# Reshaping a Nanobody's Contacts with a Bacterial Spore Coat Protein

The target is a spore coat protein U domain-containing protein from Microbulbifer, and the binder is a nanobody.

Target sequence: MKHLLGLGAAAALIVAGSAYAGGYEHDYGHDCYECSDSVEILLQGEIECSCEITFNAPAGYLDLNLLFSGAKGLTQVLNVDCNTDDDLQVIFESANEGYLVHQVDDTYKIPYHLLLNAANTVFGTQYAFVDGDDIDVYLDDVGTMAGIYSDTVTITVFVD

Starting nanobody, the first template: QVQLQESGGGLVQAGGSLRLSCAASGSDSIFNSMGWYRQAPGKQRELVAHSSINGYALYADSVKGRFTISRDNAKNTVYLQMNSLKPEDTAVYYCNAQRQDESGILLDYWGQGTQVTVSS

Every structure and every outcome described here was computed; none was measured in an assay. Residues are numbered sequentially along each chain, not by an antibody scheme.

## CDR2 and CDR1 facing D134 and G73

Trial 1 was N54Q, written here as N54→Q, in the nanobody's CDR2. In the template, the N54 side chain hydrogen-bonded to the target's D134 and to the backbone of G132, while N54's own backbone made another hydrogen bond to D134. Glutamine carries the same amide on a longer side chain. The substitution was expected to hurt badly, and the template stayed as it was. The model gave no dependable placement for Q54, so its contacts cannot be read. The likely reason is length: the extra carbon may not fit where asparagine made several contacts at once.

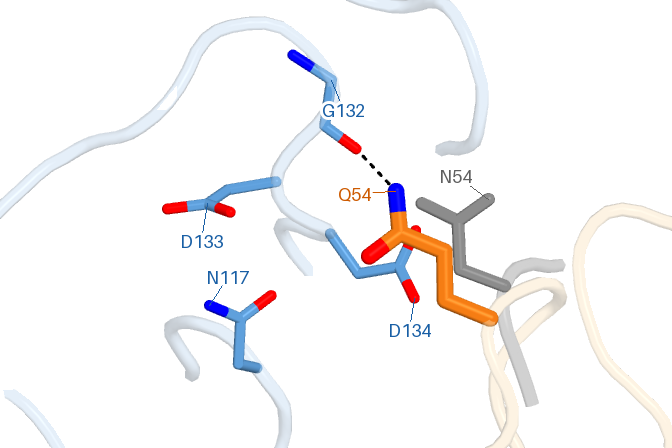
Close-up of N54→Q, with the old side chain in gray, the new one in orange and target residues N117, G132, D133 and D134 in blue. Only one of the repeated predictions is pictured each time, with dashes for its possible hydrogen bonds; the text counts only contacts that most of the models share.

Trial 2 joined S33→F + Y56→D. The binder's S33, in CDR1, made only slight contact with the target's G73, whereas Y56, in CDR2, lay against N117. One substitution added a large aromatic ring; the other replaced a ring with a small, charged side chain. Together they were predicted to be very harmful, and neither was kept. No reliable arrangement of the new residues emerged. Bulk at 33 or the lost ring at 56 could be to blame, and the trial cannot separate them.

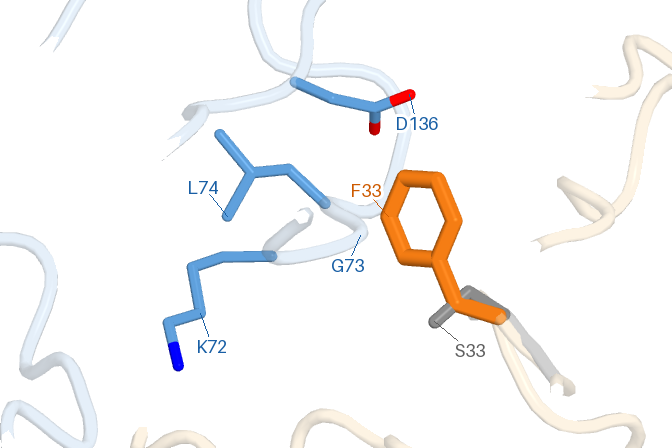
Close-up of S33→F laid onto the template's pose, with target residues K72, G73, L74 and D136.

Trial 3 returned to position 33 with S33→V + S52→H. S33 still had its light contact with G73, and S52, in CDR2, hydrogen-bonded to the target's D134 and sat against it. Valine is moderately larger than serine and nonpolar; histidine is much larger. The modelled interaction became far weaker, so the template was unchanged. Again the new contacts could not be modelled with confidence. Both substitutions added bulk, which may have been poorly accommodated, but the share owed to each is unknown.

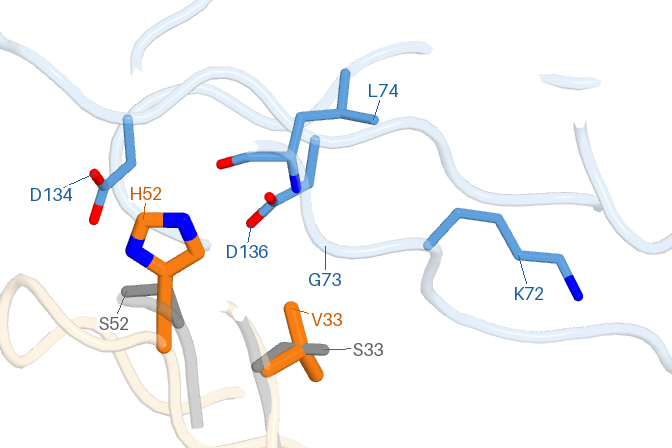
Close-up of S33→V and S52→H laid onto the template's pose, with target residues K72, G73, L74, D134 and D136.

## CDR3 and CDR1 around F68, G73 and Q76

Trial 4 moved to CDR3 with Q98→Y + D108→H. The Q98 side chain hydrogen-bonded to the backbone of the target's G73 and rested on K72, while D108 lay against F68. The pair was expected to make a much weaker binder, and both residues reverted. With no trustworthy pose for Y98 or H108, the contacts do not explain the result. One possibility is that tyrosine could not replace glutamine's amide beside G73.

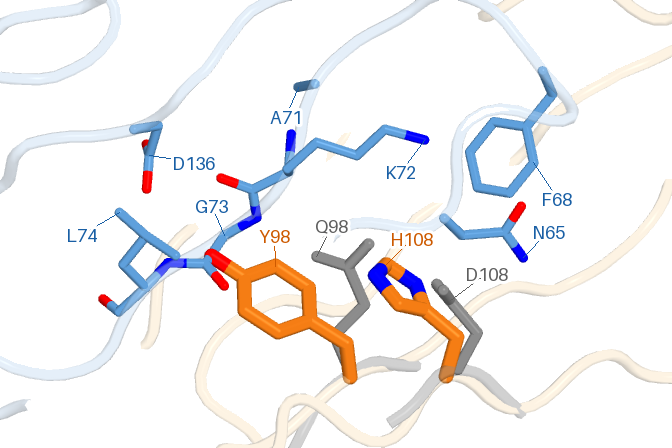
Close-up of Q98→Y and D108→H laid onto the template's pose, with target residues N65, F68, A71, K72, G73, L74 and D136.

Trial 5 tested S33→D alone. Serine's contact with G73 was slight, and the target's acidic D136 was nearby. Would a negative charge be useful here? The substitution was expected to hurt, and S33 stayed. D33 did gain a side-chain hydrogen bond to the backbone of G73, but it also came close to D136, a residue of like charge. Meanwhile the binder's H50 lost its hydrogen bond to D136, and Q98 lost its contact with K72. Repulsion between the two acids probably outweighed the new bond.

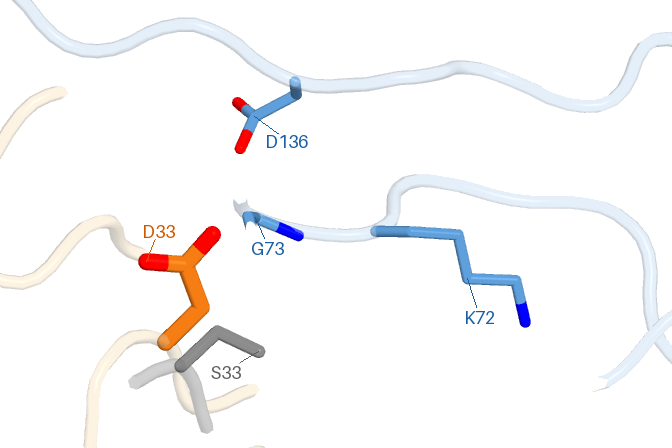
Close-up of S33→D, with target residues K72, G73 and D136.

Trial 6 was E102→D, in CDR3. E102 only grazed the target's P58, and aspartate keeps the negative charge on a shorter side chain. The change was predicted to be harmless, with no clear gain, so the template kept E102. D102 made the same faint contact with P58. The binder's N32 picked up a side-chain hydrogen bond to the backbone of G73, without a noticeable benefit. A residue so little involved with the target probably has little influence on it.

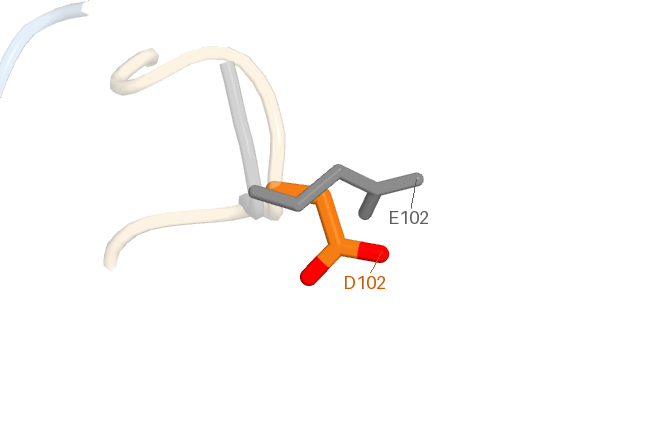
Close-up of E102→D, where no target residue is close enough to be drawn.

Trial 7 was N32→Y, in CDR1. N32 made light contact with the target's G73, L74 and T75, and tyrosine offered a much larger, aromatic surface. The modelled interaction got weaker, and N32 was retained. Y32 reached Q76 and lay against it, but D108, over in CDR3, lost its contact with F68. The larger side chain may have shifted the binder slightly, giving up more than it gained.

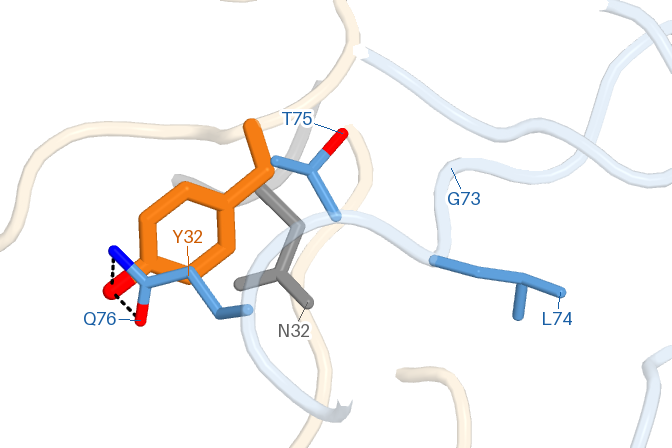
Close-up of N32→Y, with target residues G73, L74, T75 and Q76.

## CDR2 beside D134 and N117

Trial 8 was I53→R, in CDR2. I53 made only passing contact with the target's D134, so a nonpolar side chain sat beside an acid. Arginine brought a positive charge to the same place. This substitution was expected to help, and R53 became part of the template. R53 itself still touched D134 only lightly in this model. Elsewhere, N32 gained contact with G73 and a side-chain hydrogen bond to its backbone, and L106 formed a backbone-to-backbone hydrogen bond with D63; Q100 lost its hydrogen bond to the backbone of N56. Opposite charges near D134 are the likeliest explanation.

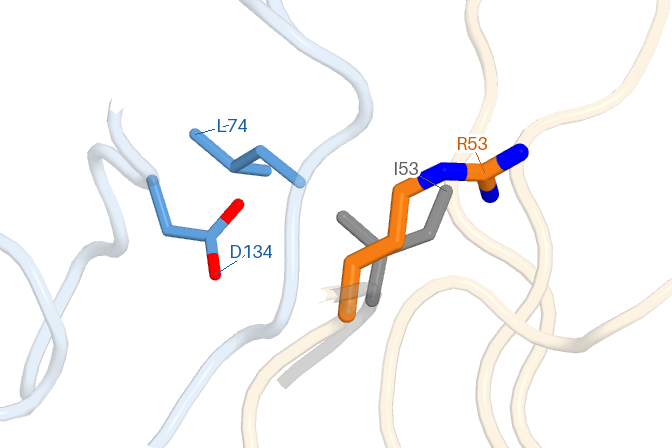
Close-up of I53→R, with target residues L74 and D134.

Trial 9 combined Y56→G + D108→L on the new template. Y56 lay against the target's N117, and D108 now hydrogen-bonded to N65 as well as touching F68. Glycine removed a whole side chain, and leucine exchanged a charge for a nonpolar group. The pair was predicted to be very harmful, and the template did not change. Neither new residue could be placed with confidence. Leucine cannot make the hydrogen bond to N65, and glycine cannot cover N117, so either loss may have mattered.

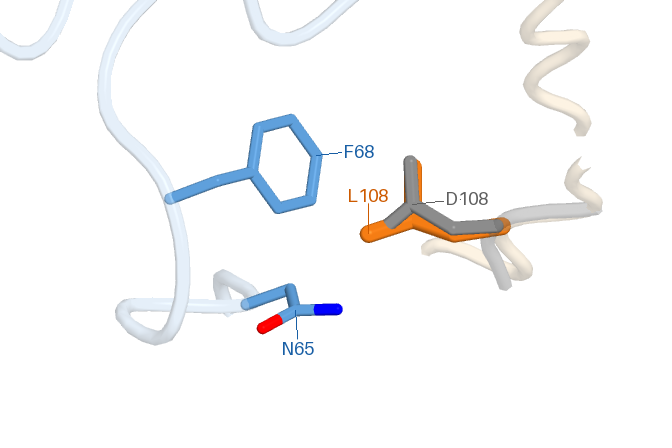
Close-up of D108→L laid onto the template's pose, with target residues N65 and F68.

Trial 10 was the gentler Y56→F, which kept the ring and removed only its hydroxyl. The starting point was the same contact with N117. The substitution was expected to make no real difference, and Y56 stayed. F56 lay against N117 just as tyrosine had, which suggests that the ring matters here more than the hydroxyl.

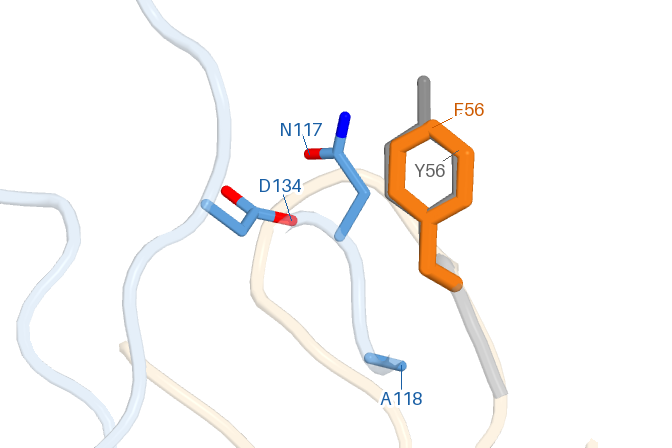
Close-up of Y56→F, with target residues N117, A118 and D134.

## CDR3 along N56 to N65, and CDR2 on the strands

Trial 11 paired S52→T + G104→Y. S52 hydrogen-bonded to the target's D134, while G104, in CDR3, merely skimmed D63. Threonine added one methyl group; tyrosine put a large aromatic side chain where there had been none. Together they were expected to make a stronger binder, and both entered the template. T52 kept its bond to D134 and also reached A118. Y104 settled against N56, A57, P58 and L62, with a side-chain hydrogen bond to the backbone of N56. N32 lost its contact with G73, though not its hydrogen bond. The new aromatic surface over largely nonpolar residues is a plausible source of the gain, but this trial alone cannot divide the credit.

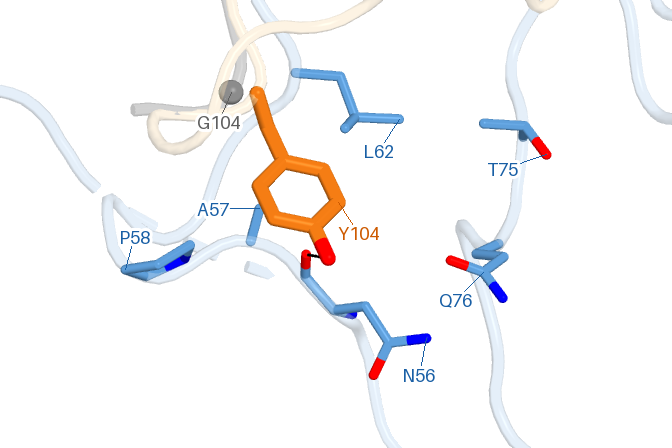
Close-up of G104→Y, with target residues N56, A57, P58, L62, T75 and Q76.

Trial 12 joined Y56→F + L58→Y. Y56 still covered N117, and L58, in CDR2, lay against the target's Y138. The pair was predicted to be harmless but not helpful, so neither substitution was carried forward. F56 kept the contact with N117, and Y58 spread over L115, A118 and Y138. In CDR3, however, Y104 lost its hydrogen bond to the backbone of N56 while touching V77, and L106 lost its backbone pairing with D63. Gains at one end may have been offset by losses at the other.

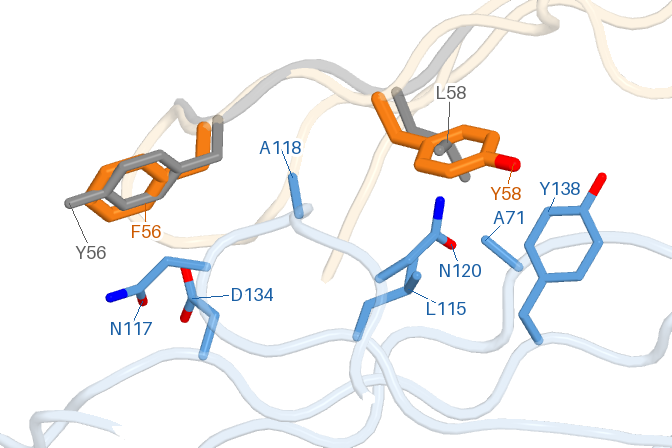
Close-up of Y56→F and L58→Y, with target residues A71, L115, N117, A118, N120, D134 and Y138.

Trial 13 was N32→S + L106→Q. The N32 side chain hydrogen-bonded to the backbone of the target's G73 and touched T75. L106 paired with D63 through its backbone, while its nonpolar side chain lay on K72. The modelled interaction got stronger, and both substitutions joined the template. S32 kept the bond to G73 and touched L74. Q106 kept the pairing with D63, rested on L64, N65 and K72, and added side-chain hydrogen bonds to the backbones of N65 and G73. R53 also gained contact with T75, while H50 lost its hydrogen bond to D136. Glutamine's polar amide, which can bond where leucine cannot, may account for much of the improvement, but the two changes were not separated.

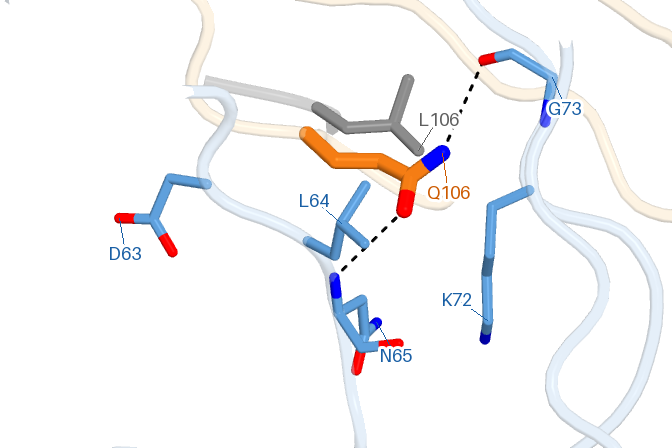
Close-up of L106→Q, with target residues D63, L64, N65, K72 and G73.

Trial 14 combined L58→P + D108→E. L58 lay against the target's Y138; D108 hydrogen-bonded to N65 and touched N65 and F68. Proline is nonpolar but rigid, and glutamate keeps the acid on a longer side chain. The pair was expected to hurt badly, and the template was left alone. No dependable pose was found for either residue. Proline's restraint on the backbone is one possible cause, and the altered reach of the acid is another.

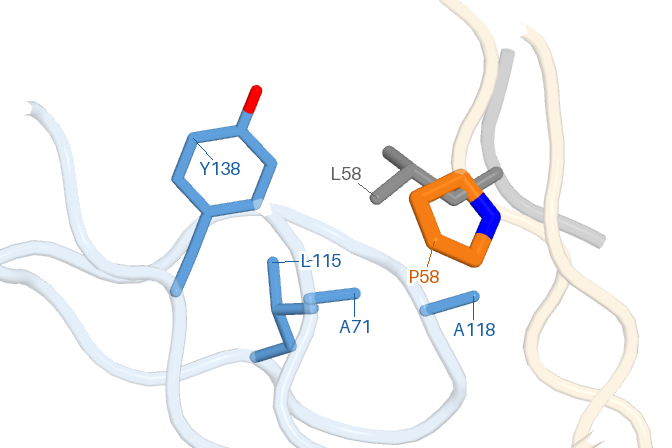
Close-up of L58→P laid onto the template's pose, with target residues A71, L115, A118 and Y138.

Trial 15 was Y56→M + L58→R, beginning from the same contacts with N117 and Y138. Methionine is flexible and not aromatic; arginine is long and charged. The pair was expected to make a weaker binder, and both residues were restored. Yet M56 still touched N117, and R58 touched L115 and Y138 while hydrogen-bonding to N120 and the backbone of A118. The only listed loss was Q106's contact with L64. These contacts do not account for the decline.

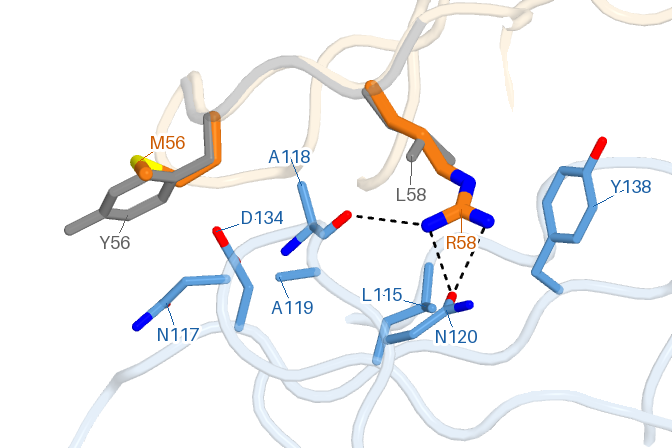
Close-up of Y56→M and L58→R, with target residues L115, N117, A118, A119, N120, D134 and Y138.

## CDR2 and CDR1 around D134 and G73

Trial 16 was T52→S, which restored the original residue at that position. T52 touched the target's A118 and hydrogen-bonded to D134. The change was predicted to be neutral, and T52 remained. S52 kept the bond to D134 but lost A118. Threonine's extra methyl therefore seems to count for little, which hints that Y104 supplied most of the gain in trial 11.

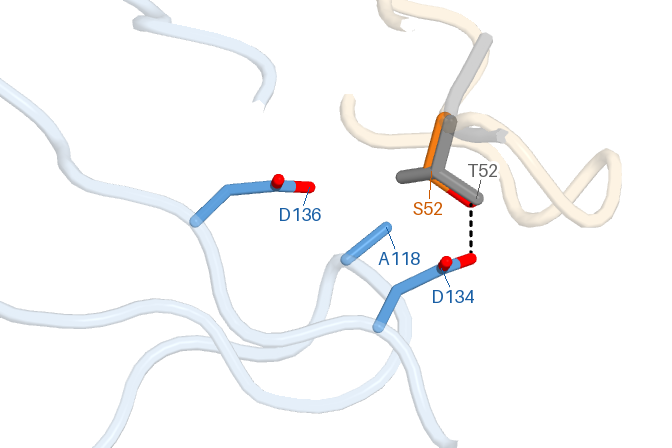
Close-up of T52→S, with target residues A118, D134 and D136.

Trial 17 was S32→E. The S32 side chain hydrogen-bonded to the backbone of G73 and touched L74. Glutamate offered more reach, along with a negative charge. It was expected to be a much weaker binder, and S32 stayed. E32 actually made more contacts of its own, including hydrogen bonds to T75 and to the backbones of L74, T75 and Q76. But R53 lost its salt bridge with D134 and its hydrogen bond to the backbone of G132. The new negative charge may have disturbed that arginine.

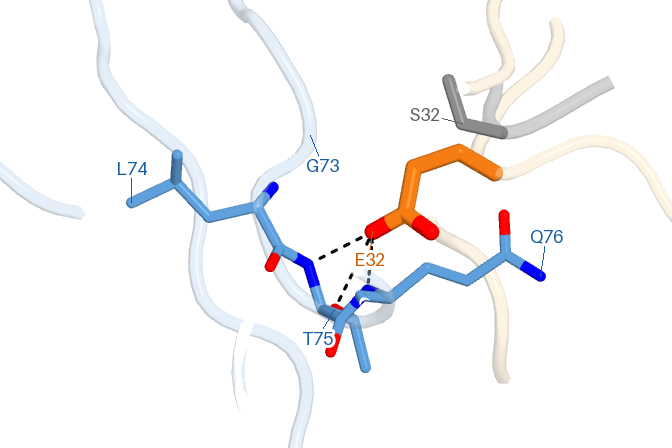
Close-up of S32→E, with target residues G73, L74, T75 and Q76.

Trial 18 was T52→G + N96→D. T52 had its contacts with A118 and D134, whereas N96, in CDR3, only skimmed F68. The pair was predicted to be very harmful, and the template stood. G52 was left with a faint contact to D134, and D96 had no lasting contact with the target. N54 also lost its side-chain hydrogen bond to D134. Glycine has no side chain to bond D134, a likely part of the problem, though the effect of N96→D is not isolated.

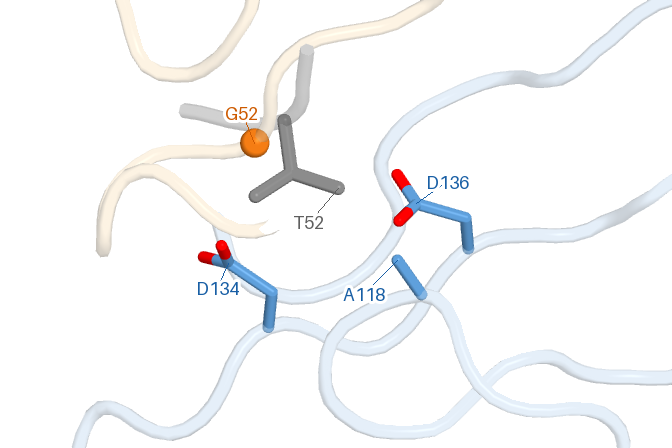
Close-up of T52→G, with target residues A118, D134 and D136.

The last template was therefore the best design overall. It carries N32→S, S52→T, I53→R, G104→Y and L106→Q, and is predicted to be a much stronger binder than the starting nanobody.

Final nanobody: QVQLQESGGGLVQAGGSLRLSCAASGSDSIFSSMGWYRQAPGKQRELVAHSTRNGYALYADSVKGRFTISRDNAKNTVYLQMNSLKPEDTAVYYCNAQRQDESYIQLDYWGQGTQVTVSS

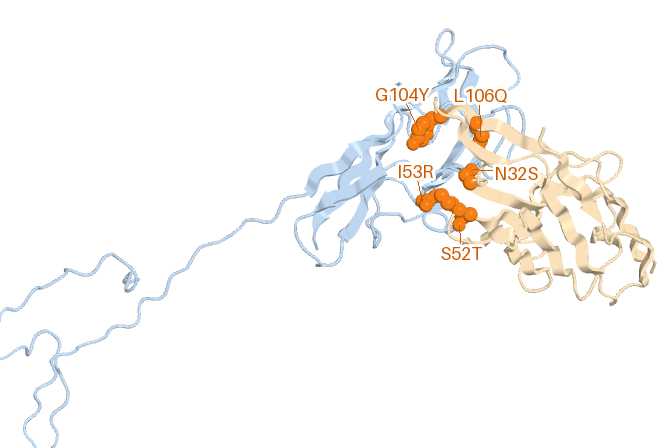
The whole final complex, with the target in pale blue, the binder in pale orange and the side chains that differ from the start as orange spheres.

## What this target wants from a binder

Around the target's D134, the predictions favor a positive charge at binder position 53 and a small hydroxyl side chain at 52, where serine and threonine performed alike. They also favor keeping N54, since even its close relative glutamine was expected to hurt.

Near G73, they favor small, uncharged residues at 32 and 33. Acids at either position were expected to weaken binding when tested alone, even where they gained hydrogen bonds, and tyrosine at 32 also hurt. The larger nonpolar residues at 33 fared badly too, but only alongside other changes.

Along N56 to N65, the predictions favor an aromatic residue at 104 and a polar, hydrogen-bonding one at 106, though both arrived with partners. D108 appears worth keeping for N65 and F68: histidine, leucine and glutamate all appeared in failing pairs, so the case is suggestive, not proven. Q98 rests on a single paired trial.

Over N117 and Y138, an aromatic ring suits position 56, with or without its hydroxyl. Position 58 seems to accept leucine or tyrosine, while proline and arginine appeared only in weaker pairs.

The broadest caution is that a new contact is not automatically a gain. The predictions favor substitutions that add suitable chemistry while leaving the rest of the interface in place.